# An antibody Fv against a bacterial GIY-YIG domain-containing protein

The starting design was an antibody Fv seated on a mostly helical surface of a bacterial GIY-YIG domain-containing protein. Nothing was measured experimentally; all structures and binding effects were computational predictions.

Target sequence: MHKQPAVYILASKRNGTLYVGVTSDLPKRVWEHKNNLVEGFTKRYRIHILVWYELHNNMESAILREKRIKGWKRSWKLRLIESINRDWQDLYHSIVWLDSGFRPLASA

Starting design: VH: QVQLQESGAGLVKPSETLSLTCGVAGGSISDYDWSWIRQPPGKGLEWIGEIFYGGSTLYNPSLKSRVTISVDTSKSQFSLKLSSVTAADTAVYYCARLELLGGRSPTIAYWGQGTLVTVSS VL: DIQMTQSPSILSASVGDRVTITCRASQSIDDDLAWYQQKPGKAPTLVIYDATNLHSGVPSRFSGTESGTEFTLTISSLQPDDFATYYCQQEYSSAVTFGQGTKLEIK

This is the structural model for those sequences.
């Protein structure tokens, strides 16, 4: 199973509260968020919809990109989301198909 | 330090495709977001579109059906294609890099010198 | 689309004058407004970002304000280098738009 560095944005709803993150395993990380397994902001405010992501060849580039986007004004985060996801659909089901990976029963 | 240079044919026939390339020197293309803007002679600025790092685009709705912006990272270039041109597409065309200002504000800040494209029968 | 309406279209002034150029947005754009200066035959250069923040290297005589949907660019003591055309620009929506421009010329 290949790890794939990615930057992602979660939302609570269309035009809702946003969370920017980075991971080496996007399907697993989003699943953890959806199941309230990640402590902090997204669990407290129920920010679980995957609205945007960007794949990277290495974690170094993903981390740099995540830091830039995290600091962006909200309007620019919205413009970025809508450049690929005008309807604010949950993209989780599409990344599960691409990765074909599954969550282990004892996932951490 | 970073230098942007537009290039392409300066004369294009009506109904054909306008094609421009922006060469990027002195910096990386793959870490930034980029834009095309145009200005008809004696008139104001009109945004054409932008391309984000990951390859997704936003286009001016009035041009969207005719515009393609793309990036070639191997050549440190990004490009503009505008199909089915008319005399109304005669303009100076600028490429630009978005800068992250104040740590939070992507802004069209670093502009090329511009290139005039004339659409003439 | 969000329309940006500048006034005046042409402004005649003398060196040393205080001048104000206005830009009105057709809807709320928060502080997502930039001001550009353009001299004949040259590319635009950024003056103000986020409605009020001076871009690096721009003289302190330039300032920007925001009130609702009305934005201003002020030059406190006009210098010869300041005669140019000025554009406002919003980046709030997915479709970036510019004002039509204000030509600042010597009286």

Binder residues are marked HC (heavy chain) or LC (light chain), and numbering is sequential along each chain.

Target W76 lay against HC E50, F52, L98 and P106 and LC E91. Target K73 formed salt bridges with LC D31, D32 and D50, while target R79 paired with HC E50 and hydrogen bonded to the LC CDR-L3 backbone. HC Y53 rested on target E54, H56 and R65, and HC D33 bridged to that same arginine.

## CDR-H2 and CDR-L3

Candidate 1 combined Y to N at HC position 53, G to A at HC position 54 and S to K at LC position 93. Looking at these mutations, the predicted binding verdict was unfavorable, and the start remained the working design. Besides the packing of HC Y53, the original residues had supplied backbone hydrogen bonds from HC G54 to target E54 and from LC S93 to target R79. The candidate could not be placed reliably, so the cause stayed unresolved.

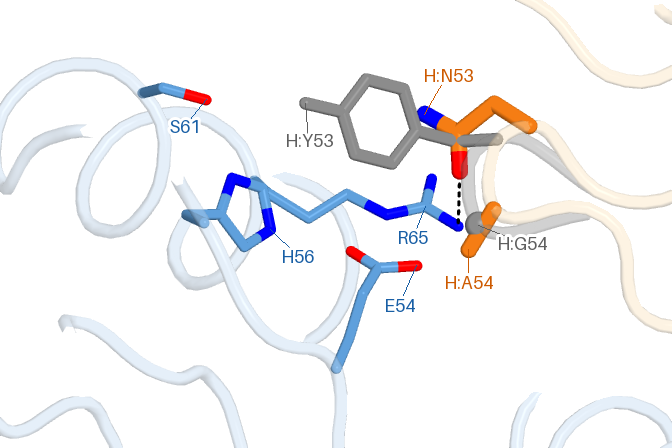
Y to N at HC position 53 and G to A at HC position 54, with old side chains gray, new ones orange, and target E54, H56, S61 and R65 blue. Each close-up shows one of several predicted models, with close polar atoms joined by dashes; the description keeps to bonds found in a majority of the models.

Candidate 2 carried Y to H at LC position 92 and S to F at LC position 94. The prediction flagged a possible affinity gain, and both entered the working design. Either residue at LC position 92 only grazed target S75 and R79. LC F94 kept the backbone bond to target R79 and added packing on target R86, plausibly because an aromatic ring suits arginine's flat, charged end.

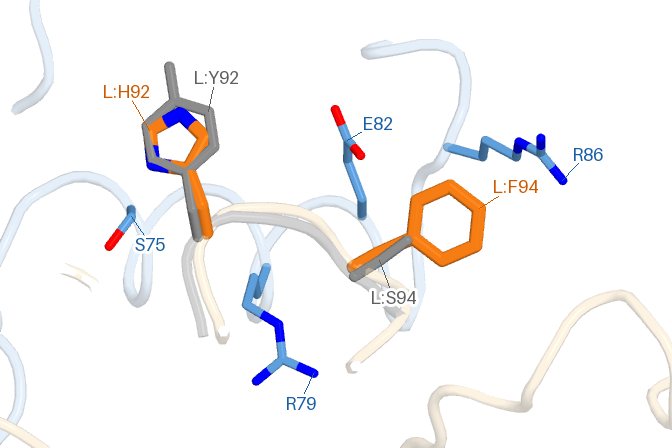
S to F at LC position 94 and Y to H at LC position 92, with target S75, R79, E82 and R86.

Candidate 3, E to D at LC position 91, appeared beneficial to predicted binding and was carried forward. The glutamate had simply packed against target W76. Aspartate, one methylene shorter, kept that packing while adding a hydrogen bond to W76 and a salt bridge to target K73. With the charge unchanged, better placement of the carboxylate was the likely reason. Elsewhere, HC D31 gained a hydrogen bond to target S61.

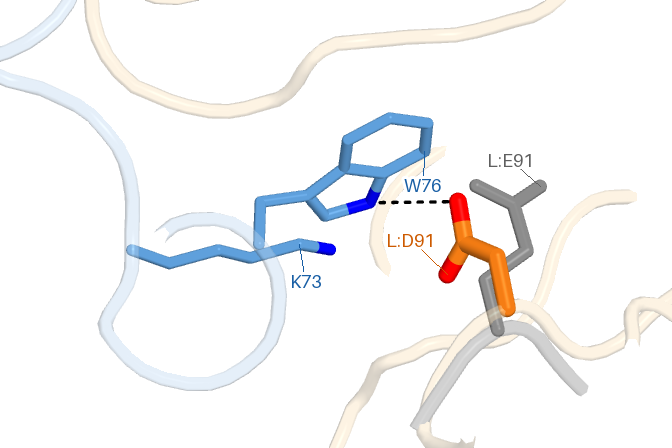
E to D at LC position 91, with target K73 and W76.

## The loops around target W76

Candidate 4 changed P to I at HC position 106, in CDR-H3. The computed binding verdict was unfavorable, so proline stayed. Both residues lay against target W72 and W76, leaving no clear explanation in the contacts. Proline restricts the backbone and may have held the loop in a useful shape.

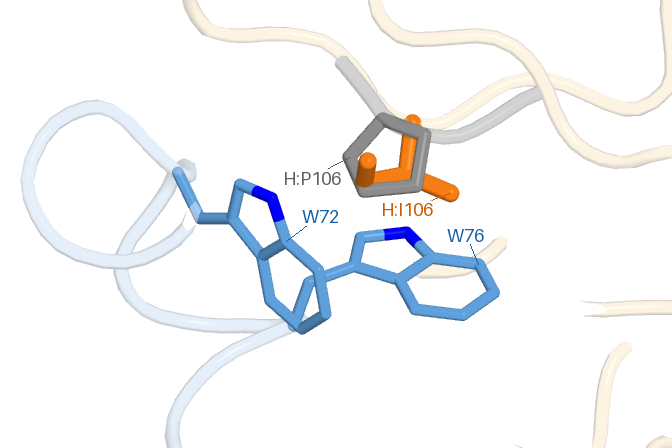
P to I at HC position 106, with target W72 and W76.

Candidate 5 combined Y to F at HC position 53, R to K at HC position 104 and D to E at LC position 91. Modelling flagged a possible affinity loss, and none was kept. HC F53 preserved the packing on target E54 and H56. HC K104 retained the backbone bond to target K73 but stopped packing against it, and LC E91 gave up aspartate's polar contacts to target K73 and W76. Undoing candidate 3 probably contributed, although the effects were not separated.

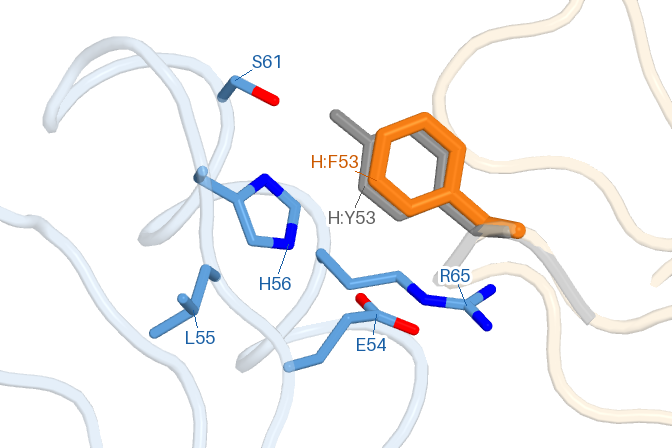
Y to F at HC position 53, with target E54, H56 and R65.

Candidate 6, H to Y at LC position 92, appeared inconsequential for predicted binding, and histidine stayed. Histidine had brushed target S75 and R79, and tyrosine brushed only S75. This indifference suggested that LC F94 had supplied the gain in candidate 2.

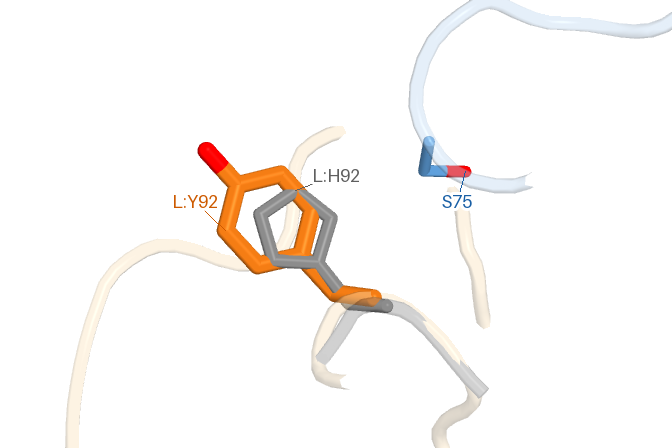
H to Y at LC position 92, with target S75.

Candidate 7 introduced P to D at HC position 106. Here the predicted verdict was unfavorable, and the working design stood. Aspartate still touched target W76 but left target W72, and the salt bridge from HC D33 to target R65 disappeared. A carboxylate is costly to strip of water beside aromatic rings, which may have compounded the loss of proline's rigidity.

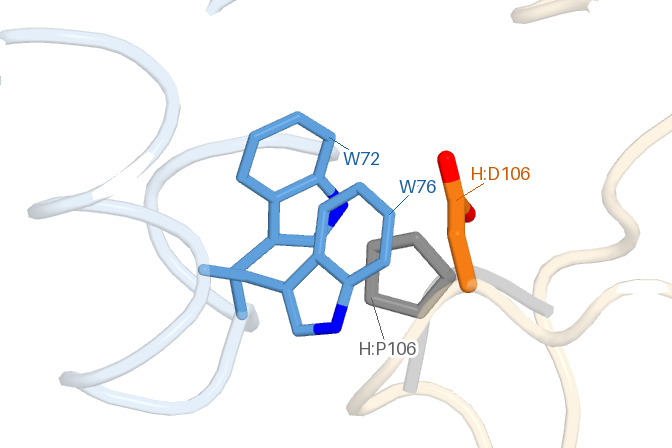
P to D at HC position 106, with target W72 and W76.

## The heavy-chain side of the interface

Candidate 8 changed G to F at HC position 54, in CDR-H2. The prediction flagged a possible large affinity loss, and glycine stayed. Phenylalanine packed against target E54 and H56, but glycine's backbone bond to E54 vanished, and HC Y53 lost its hold on both target residues. The new ring seemed to have crowded out its neighbour.

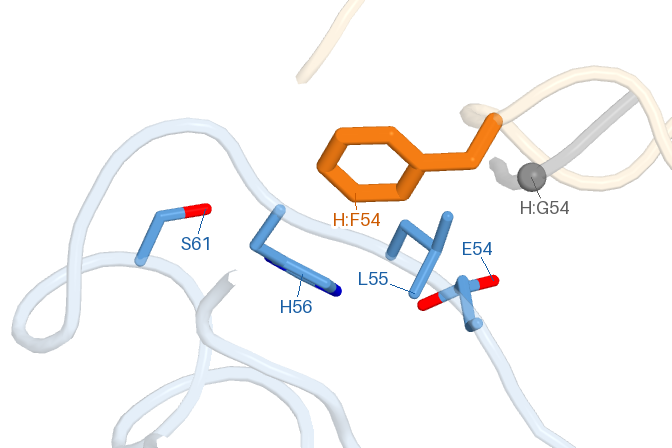
G to F at HC position 54, with target E54, L55, H56 and S61.

Candidate 9 paired Y to F at HC position 53 with D to E at LC position 91. The pair appeared detrimental to predicted binding and was dropped. The HC ring kept target H56 but traded target E54 for R65. LC E91 held the salt bridge to target K73 this time, yet again lacked the hydrogen bond to target W76. That fitted a preference for aspartate without establishing what HC F53 did alone.

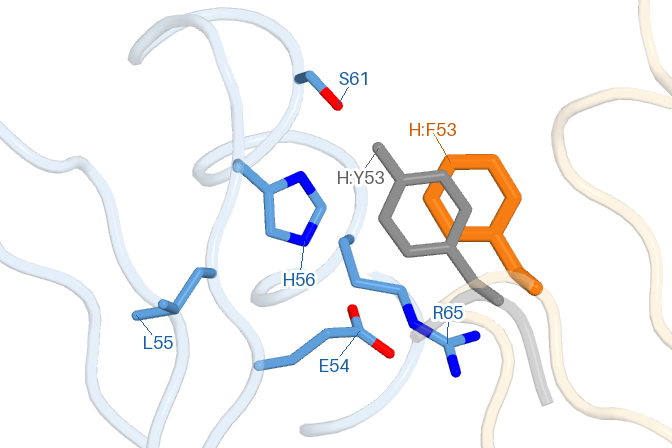
Y to F at HC position 53, with target E54, H56, S61 and R65.

Candidate 10 carried D to T at HC position 31, in CDR-H1, and P to F at HC position 106. Looking at the pair, the computed verdict was strongly unfavorable, and neither was kept. HC T31 lost aspartate's hydrogen bonds to target S61 and R68. HC F106 still met target W72 and W76, even adding a backbone bond to W76, but HC F52 lost target W72 and HC D33 lost target R65. Either mutation could have disturbed the fit.

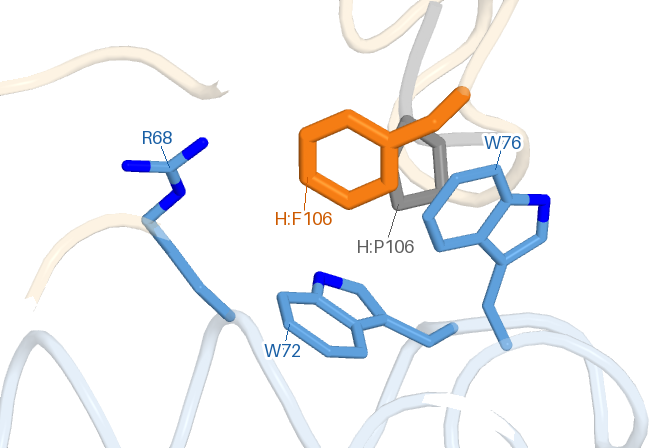
P to F at HC position 106, with target R68, W72 and W76.

Candidate 11 changed the HC with D to N at position 33, Y to E at position 53 and L to G at position 98. Modelling flagged a possible affinity loss, and the set was dropped. HC N33 lacked the salt bridge to target R65, and HC G98 had no side chain to cover target W76. HC E53 left target E54 and H56 to form salt bridges with target R65 and R68. The new charge pairs apparently did not repay the losses.

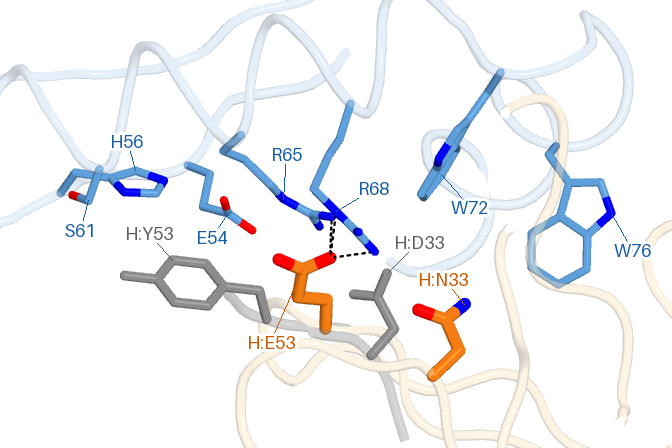
Y to E at HC position 53 and D to N at HC position 33, with target E54, H56, R65, R68 and W76.

## Around target K73

Candidate 12, R to Y at HC position 104, appeared detrimental to predicted binding, so arginine stayed. The bond between this residue's backbone and that of target K73 survived, but packing on K73 was lost, as with lysine in candidate 5. Arginine's shape may therefore have mattered beyond its charge.

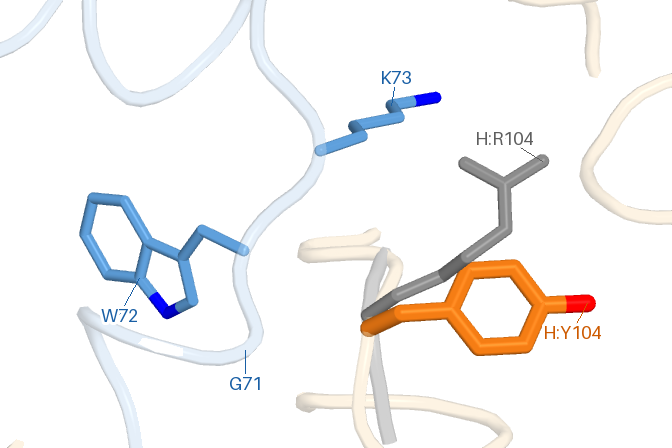
R to Y at HC position 104, with target G71, W72 and K73.

Candidate 13 combined D to T at LC position 32 with D to L at LC position 50. The predicted binding verdict was strongly unfavorable, and both aspartates stayed. From CDR-L1 and CDR-L2, each had formed a salt bridge with target K73, and LC D32 had also hydrogen bonded to target S75. No dependable bound structure emerged, but removing these partners of the lysine's positive charge was a plausible cause.

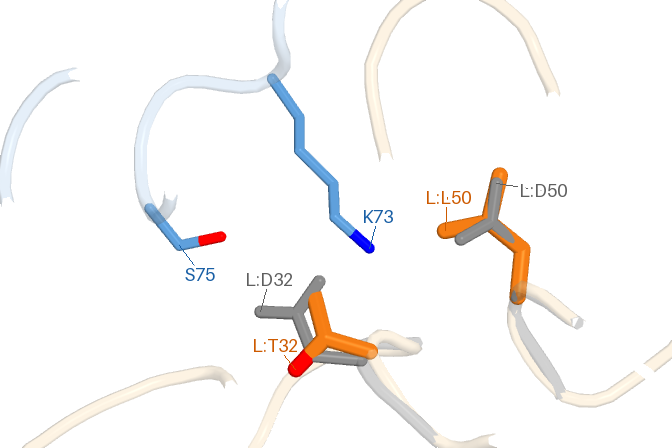
D to T at LC position 32 and D to L at LC position 50, laid onto the working design's pose, with target K73 and S75.

## Around target R65

Candidate 14 carried D to W at HC position 31, Y to F at HC position 53 and F to S at LC position 94. The prediction flagged a possible affinity gain, and this became the working design. HC W31 traded the hydrogen bond to target S61 for broad packing across target S61, L64, R65 and A108, keeping its backbone bond to target R68. HC F53 moved from target E54 and H56 to target R65, S107 and A108.

LC S94 gave up the packing on target R86, and the links from HC D33 to target R65, HC G54 to target E54 and HC L100 to target R68 also went. Aromatic coverage of the target's helix and C-terminal tail probably outweighed those losses, though no mutation was isolated.

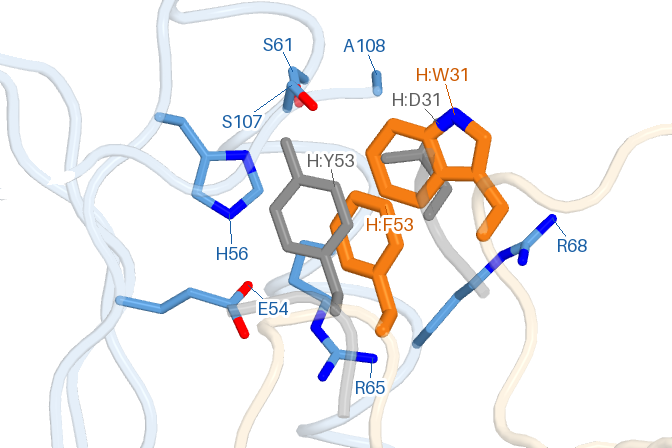
D to W at HC position 31 and Y to F at HC position 53, with target S61, R65, R68, S107 and A108.

Candidate 15 combined F to R at HC position 53, D to Y at LC position 32 and S to R at LC position 94. The set appeared severely detrimental to predicted binding and was dropped. HC R53 put a positive charge beside target R65 and lost target S107 and A108. LC Y32 replaced the salt bridge to target K73 with packing and a hydrogen bond to the target R74 backbone. LC R94 gained a salt bridge to target E82, but HC E50 lost its own to target R79. Poorer overall charge matching was a likely explanation.

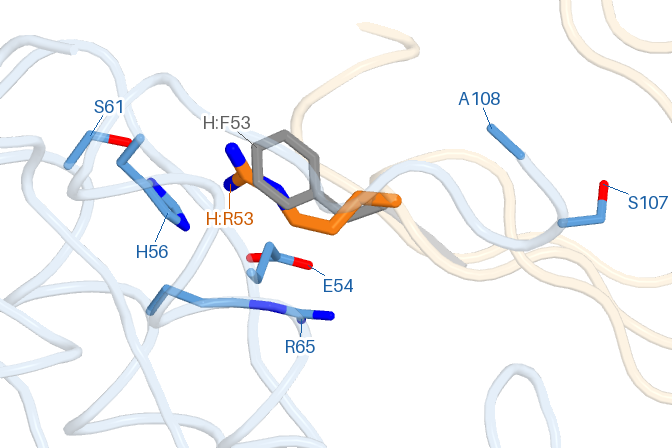
F to R at HC position 53, with target R65, S107 and A108.

## The whole interface

Candidate 14 ranked best overall, with predicted binding far better than the start's. It differed from the start in having HC W31, HC F53, LC D91 and LC H92.

Final design: VH: QVQLQESGAGLVKPSETLSLTCGVAGGSISWYDWSWIRQPPGKGLEWIGEIFFGGSTLYNPSLKSRVTISVDTSKSQFSLKLSSVTAADTAVYYCARLELLGGRSPTIAYWGQGTLVTVSS VL: DIQMTQSPSILSASVGDRVTITCRASQSIDDDLAWYQQKPGKAPTLVIYDATNLHSGVPSRFSGTESGTEFTLTISSLQPDDFATYYCQQDHSSAVTFGQGTKLEIK

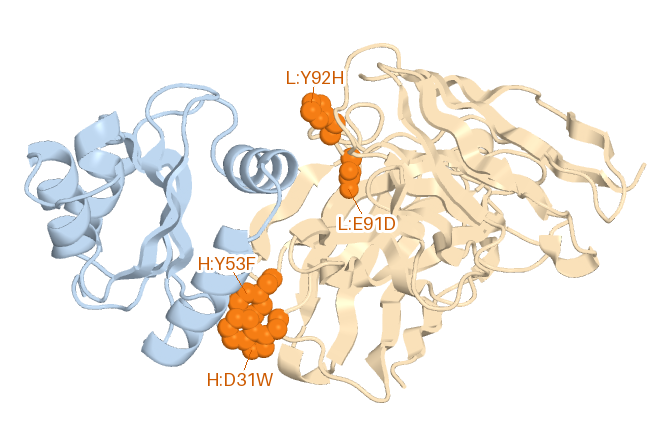
The final complex, with the target pale blue, the binder pale orange and the side chains that differ from the start as orange spheres.

The predictions favored a binder that enclosed target W72 and W76 with nonpolar side chains, here HC F52, L98 and P106, and met target K73 with aspartates at LC positions 32, 50 and 91. Arginine was preferred at HC position 104. Target R79 was held by the acidic HC E50 and the backbone of LC positions 93 and 94. Aromatic residues at HC positions 31 and 53, taken together, suited the surface around target R65, while LC position 92 accepted histidine or tyrosine.

The predictions disfavored replacing HC P106, putting a bulky ring at HC position 54 and lengthening LC D91 to glutamate. On evidence from combined mutations only, they also argued against removing the acids around target K73 or placing asparagine or a charged side chain at HC position 53.